User: The target is a bacterial Hsp20/alpha crystallin family protein: MTLADWAPRVDIQETQEEFLIHAELPGVKKDDVKLTVKDGTLTIQGERQQAKEERGSKFHRTERMYGSFMRSFSLPEGVKEDKVGAAYKDGMLTIHLPKSQEPKAKPVEIKIQ

The starting design is an 80-residue minibinder: ELLTARVFFRVRRRVRRVARRNGLRLERLSLSQDYDRDDLFNARARLVGPGKPAVDIEFQVILEPSGRLEFIILAVRYSR

Predicted structure:
Amino acid sequence: MTLADWAPRVDIQETQEEFLIHAELPGVKKDDVKLTVKDGTLTIQGERQQAKEERGSKFHRTERMYGSFMRSFSLPEGVKEDKVGAAYKDGMLTIHLPKSQEPKAKPVEIKIQ
Amino acid sequence: ELLTARVFFRVRRRVRRVARRNGLRLERLSLSQDYDRDDLFNARARLVGPGKPAVDIEFQVILEPSGRLEFIILAVRYSR
């Protein structure tokens, strides 16, 4: 059934300037996480490597727990894909998806003389 | 694929509609999947408008097997 398959838990927030995605990646090293934006799709992928089998164990079995993950998300319209940023700290990947701002269009008032 | 994201944007659309009917706009929305239940999402929204107190709403969303969303309001707070 579910051996070694996992997905990061994700929280999503929206502010006036951006969408924020917080992905929980406990035990995942920064160098083992890849974030890509392609054709309106954001993909989070990487690998969580299992710690070495009990330190000092006489048993020689060393297994890298299969902890690969890959999850994709279709970006909403109005996200500046070229301005997407991310930071990784303490097992949390924070992804910033800045929103586009369109110039305000105001109706032209025509005065009747 | 990211179920939370799909639910988030459906909730956002609903909350924005409610806000507009009350002369408010959505300033902040958060949604996270419950740690114990895959079909339950915990959410908070802040609605604001000129000359009106801010409205903070704490609610839950249940994704029914049919694909429908059920909303459960937990708290509504008014503040400046």

How does it sit?

Model: The binder's first strand pairs with a target strand, with L29 and L31 making backbone hydrogen bonds to target E14 and I12. Its first helix lays A5, F8 and F9 over a hydrophobic patch including target I12, F19 and F73, while its R12 forms a salt bridge with target E14. Binder Q33 and Y35 reach target R9. All structures here, and every gain, loss or lack of change, are computed estimates rather than measurements.

User: Taking that as the baseline, what do the binder edits F9->V and Q33->D do?

Model: Computed binding drops sharply, and the variant has no reliable pose. F9 covers target F19, F73 and P76, and Q33's backbone bonds to target R9. Valine may be too small for that patch, but either edit could be responsible.

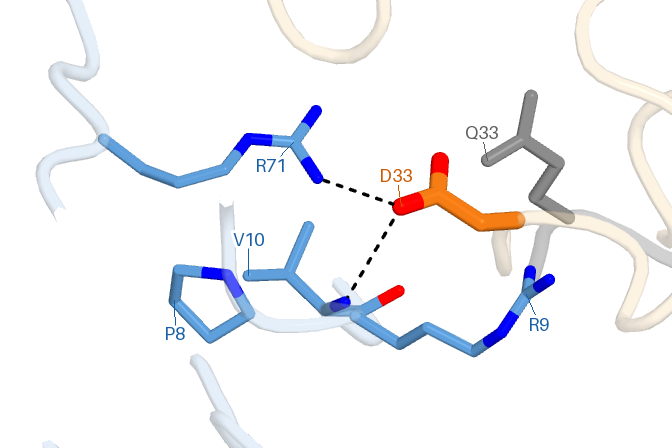
Q33->D near target R9, V10 and R71, with the old side chain gray, the new one orange and target residues blue. In every panel, a dashed line is a polar contact in that particular model; the discussion ignores those that don't recur across predictions.

User: What about F8->V with Y35->A?

Model: This variant is strongly disfavored by the calculation, which cannot place it with confidence. F8 rests against target I12, Q13 and F19, and Y35 hydrogen-bonds to target R9 and E24. Removing both rings probably sacrifices too much contact surface.

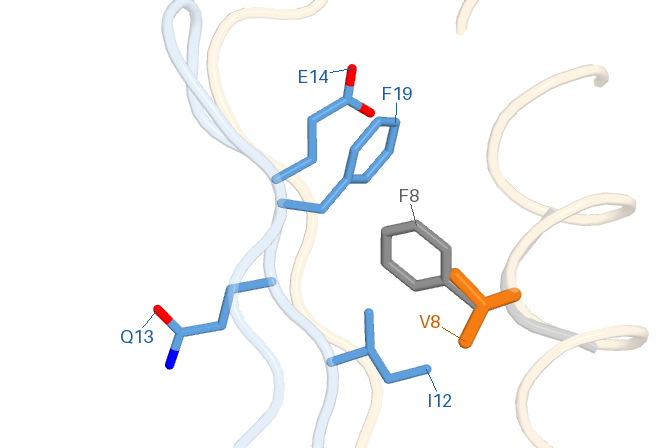
F8->V, overlaid on the baseline pose, near target I12, Q13, E14 and F19.

User: And L31->Y with S32->Y?

Model: It is predicted to bind far more weakly, with its position uncertain. L31 pairs with target I12 and S32 touches target D11, so two bulky rings might crowd the paired strands.

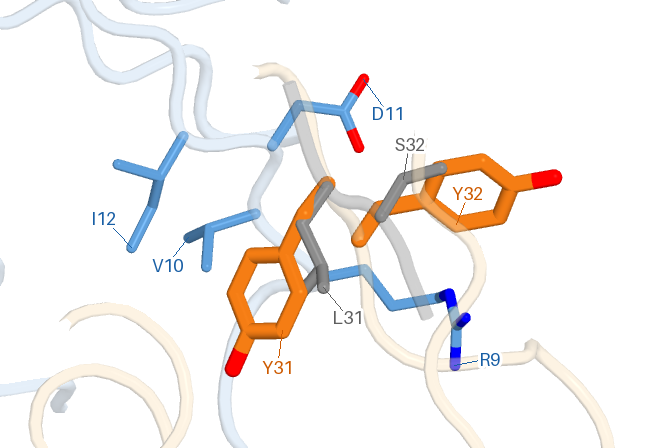
L31->Y and S32->Y near target V10, D11 and I12.

User: How does L29->Y with L31->R fare?

Model: Computed binding goes far down, and no dependable complex emerges. Both leucines bond to the target through their backbones, which any of these residues could do, so the new side chains may disturb the strand's seating or the binder's fold.

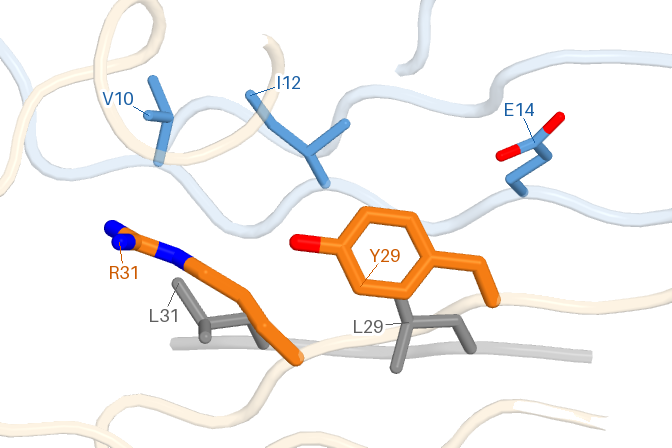
L29->Y and L31->R near target V10, I12 and E14.

User: Suppose we combine E1->D, A5->S and R12->L.

Model: The calculation heavily disfavors this, leaving the pose unresolved. E1 only grazes the target, but serine puts a polar group where A5 meets target F73, and leucine cannot keep R12's salt bridge to target E14. Either could contribute.

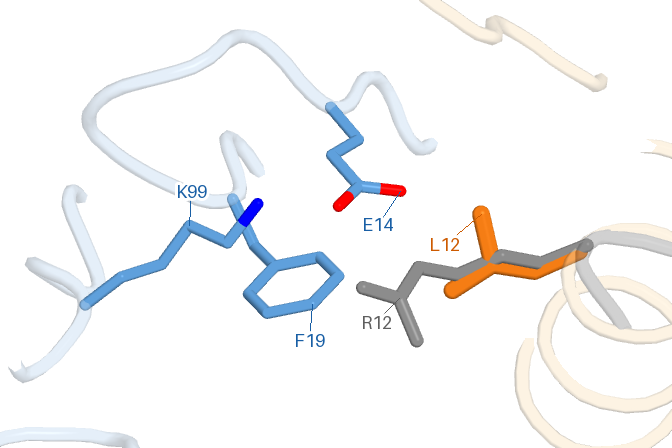
R12->L, overlaid on the baseline pose, near target E14, F19 and K99.

User: What happens with L29->V and S32->V?

Model: Predicted binding is much weaker, with no trustworthy placement. Valine generally suits strands, and the original contacts, with target E14 and D11, do not explain the loss.

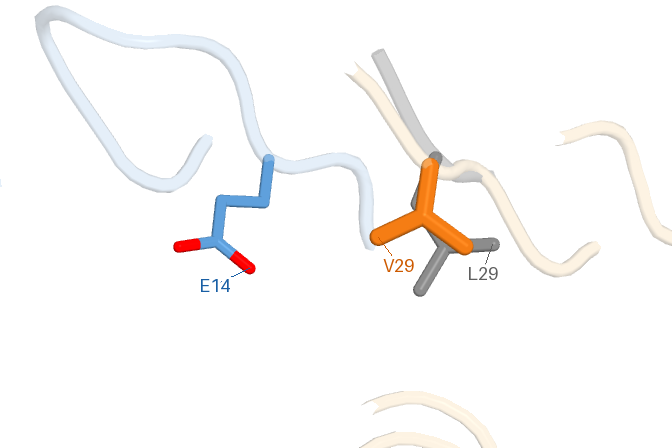
L29->V near target E14.

User: And F9->L with Q33->K?

Model: Computed binding falls steeply, without a settled pose. Leucine offers less surface than F9 to target F19, F73 and P76, and lysine brings a positive charge near target R9. Both are plausible costs.

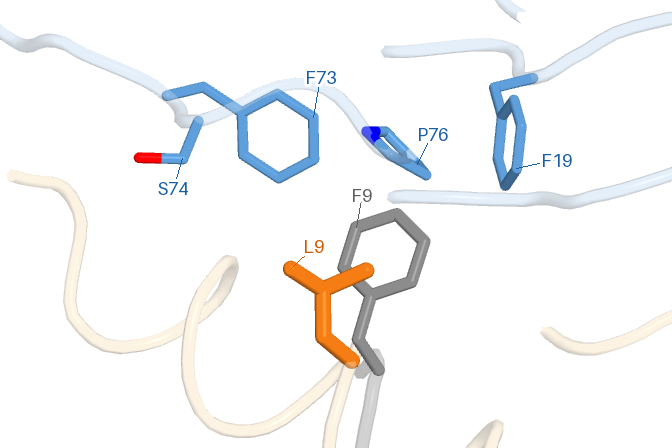
F9->L near target F19, F73 and P76.

User: What about L29->M with Y35->R?

Model: Computed binding is about unchanged, so the baseline stays. M29 keeps the backbone bond to target E14. R35 still lies against target R9, despite their like charges, but loses the tyrosine's hydrogen bonds to R9 and E24. Those bonds appear dispensable in this pairing.

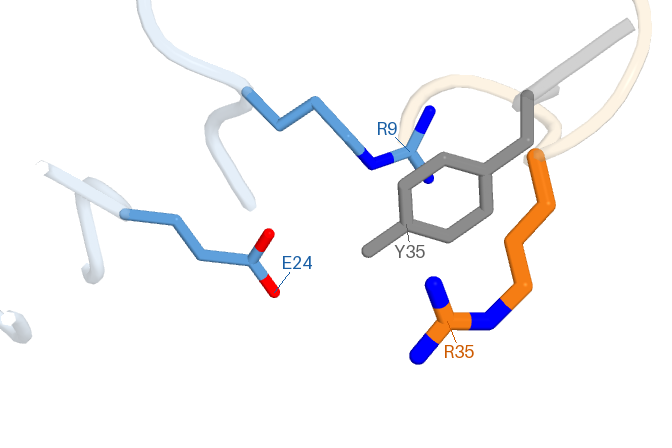
Y35->R near target R9 and E24.

User: How about R28->H with L31->Y?

Model: The variant is predicted to bind much more weakly and cannot be placed reliably. R28 only brushes target E14 and T15. Suspicion therefore falls on tyrosine at 31, beside target I12, although that edit is not isolated.

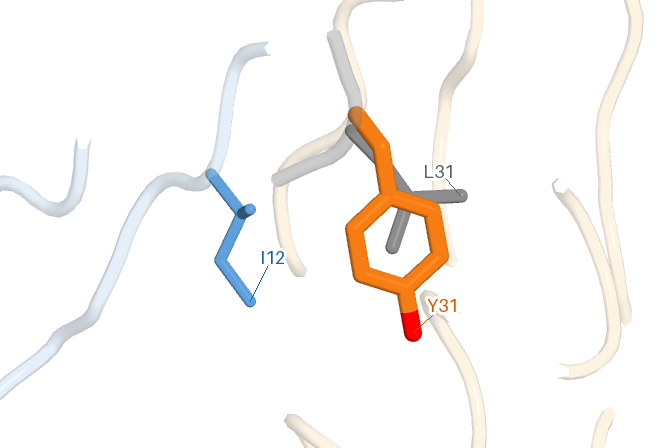
L31->Y near target I12.

User: What do A5->Y and E27->D do?

Model: Computed binding goes up, and this becomes the baseline. Where A5 touches only target F73, Y5 reaches I12, F73 and S74 and hydrogen-bonds to the S74 backbone. Position 27 stays in faint contact with target E14, T15 and Q16. The likelier contributor is tyrosine, whose ring can cover hydrophobic surface while its hydroxyl finds a polar partner.

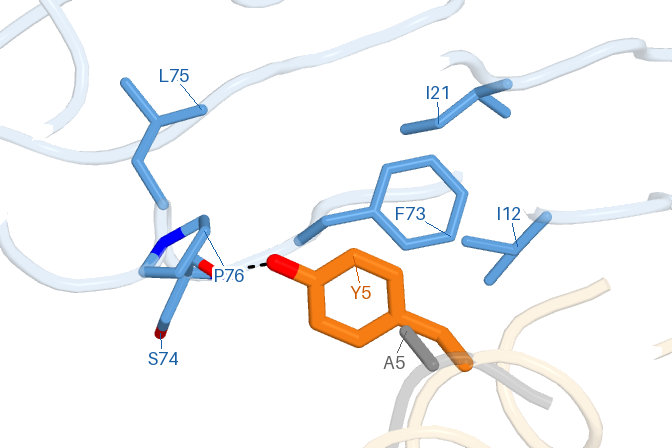
A5->Y near target I12, I21, F73 and S74.

User: From there, what about F8->I, L31->Y and D38->W?

Model: The combination is strongly disfavored by the calculation, and its pose is uncertain. It removes F8's ring from target I12, Q13 and F19, puts tyrosine at 31 again, and adds bulk where D38 skims target R9. Their effects cannot be separated.

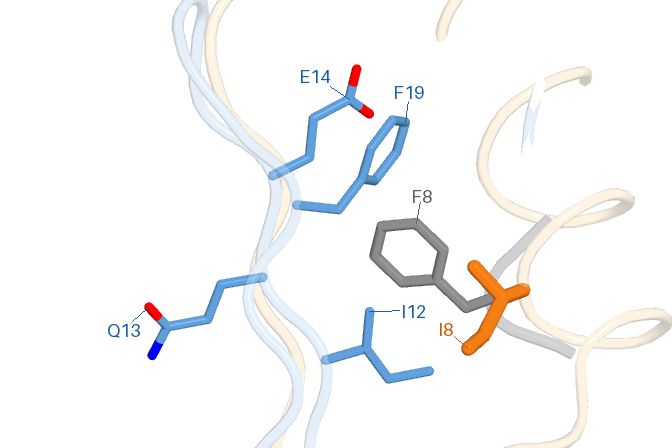
F8->I, overlaid on the baseline pose, near target I12, Q13, E14 and F19.

User: And Y5->L with F9->L?

Model: Computed binding goes down a long way. L5 keeps target I12 and F73 but loses S74 and its hydrogen bond. L9 keeps target P76 but loses F19, and binder Q33's backbone bond to target R9 also disappears. Hydrophobicity alone seems insufficient here without the reach of the rings.

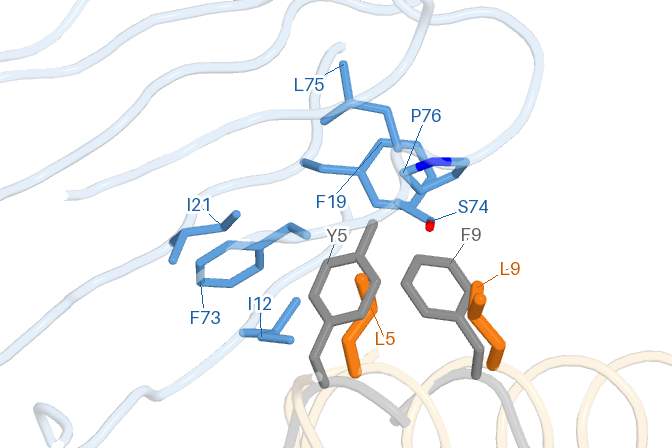
Y5->L and F9->L near target I12, F19, F73, S74 and P76.

User: What comes of E1->D with L2->P?

Model: This variant is predicted to bind more tightly, and both edits carry forward. E1 hardly meets the target, whereas D1 hydrogen-bonds to the side chain and backbone of target S74. P2 keeps L2's contact with target F73 and adds R71. A shorter acid and a rigid proline may together steady the binder's N-terminus.

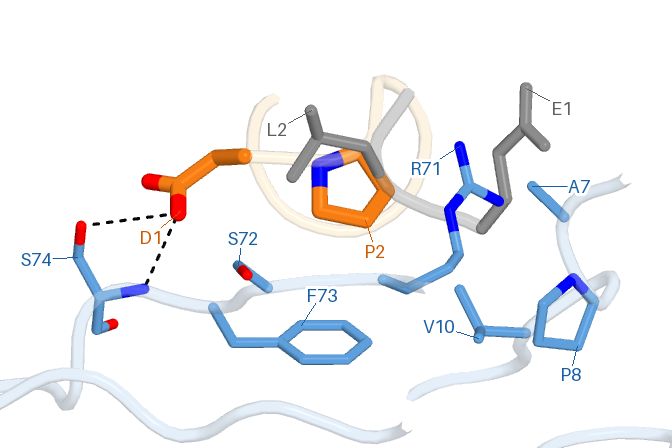
E1->D and L2->P near target R71, F73 and S74.

User: How do T4->L, L31->V and Q33->E fare?

Model: Predicted binding is far weaker. L4 turns a glancing contact into packing against target V10, D11 and I12, and V31 keeps the strand pairing. E33 trades the bond to target R9 for one to the V10 backbone and a salt bridge with R71. However, binder Y5 loses target I12 and I21, and binder P2 shifts from target R71 to S72. The new contacts may come at the expense of the helix's fit.

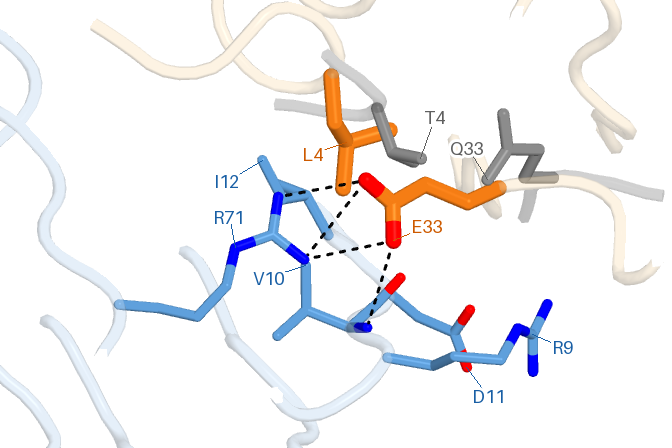
T4->L and Q33->E near target R9, V10, D11, I12 and R71.

User: What about V15->I, R28->E and A45->V?

Model: The calculation favors this variant, making it the baseline. Positions 15 and 45 have no lasting target contact before or after, and 28 remains at the fringe of target E14 and T15. The contacts do not explain the gain, though better packing within the binder is conceivable.

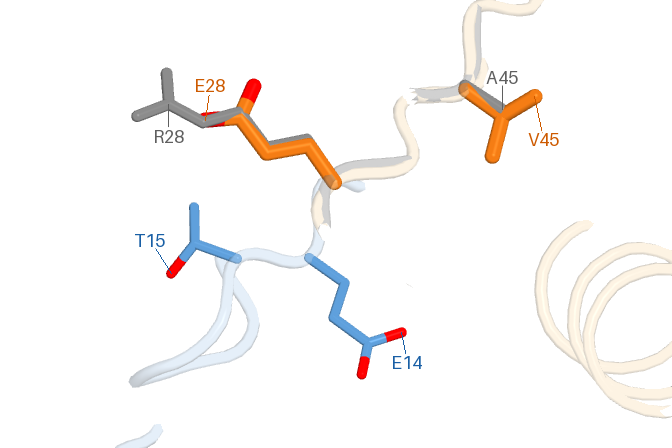
R28->E and A45->V, with target E14 and T15.

User: And Q33->K with Y35->K?

Model: Computed binding goes down sharply. K33 keeps the backbone bond to target R9 but loses glutamine's side-chain bond. K35 loses target E24 and scarcely reaches R9. Binder D1 also loses a bond to target S74, and P2 loses target R71. Since arginine at 35 is tolerated in another variant, positive charge there is not a sufficient explanation; two lysines near R9 may be too much.

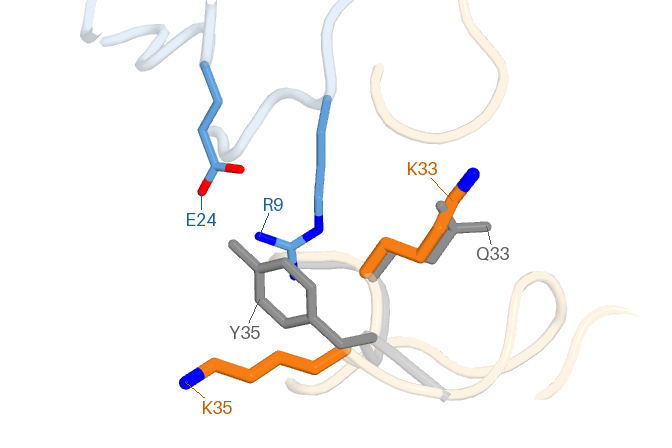
Q33->K and Y35->K near target R9 and E24.

User: What do L29->I, L31->I and Q33->E do?

Model: The variant is predicted to bind more weakly. Both isoleucines keep their backbone bonds, E33 replaces glutamine's hydrogen bonds to target R9 with a salt bridge, and binder L26 and D27 gain backbone bonds to target Q16. Yet binder Y5 loses target I21, which may again signal a poorer helix fit.

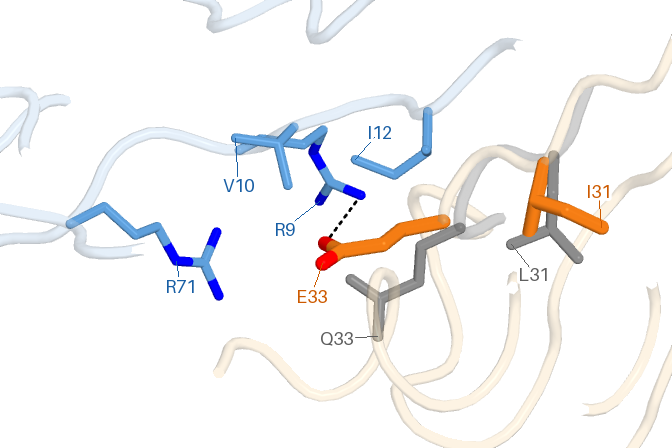
L31->I and Q33->E near target R9, V10, I12 and R71.

User: Which design is best overall?

Model: The one carrying E1->D, L2->P, A5->Y, V15->I, E27->D, R28->E and A45->V. It has a confidently modelled interface and is predicted to bind far more tightly than the start.

Its sequence is: DPLTYRVFFRVRRRIRRVARRNGLRLDELSLSQDYDRDDLFNARVRLVGPGKPAVDIEFQVILEPSGRLEFIILAVRYSR

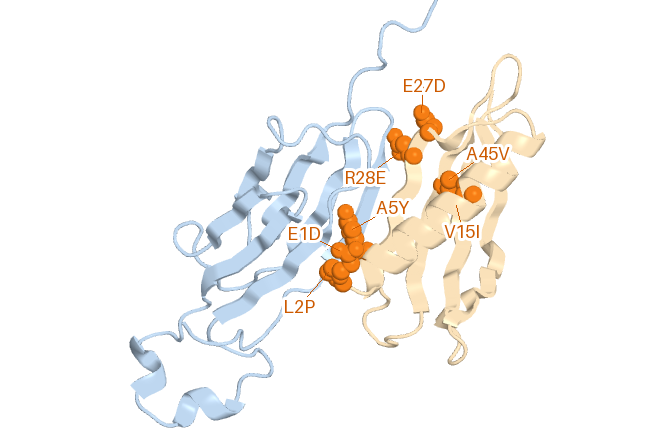
The final complex, with the target pale blue, the binder pale orange and side chains that differ from the start as orange spheres.

User: So what does this target want from a binder?

Model: The predictions favor a paired strand beside an aromatic helix face. On the helix, they favor binder Y5, F8 and F9 over target I12, F19, I21, F73 and P76, with R12 pairing with target E14. At the N-terminus, they favor D1 bonding to target S74 and P2 against R71 and F73.

Along the strand, binder L29 and L31 supply backbone bonds to target E14 and I12, small S32 meets D11, and polar D27 and neutral Q33 bond to Q16 and R9. Binder Y35 reaches target R9 and E24, though arginine there is tolerated alongside methionine at 29.

The calculation disfavors variants that shrink the helix aromatics, replace L31 or put a charge at 33, even when they add a salt bridge. Because edits always come in groups, these are patterns rather than verdicts on single residues.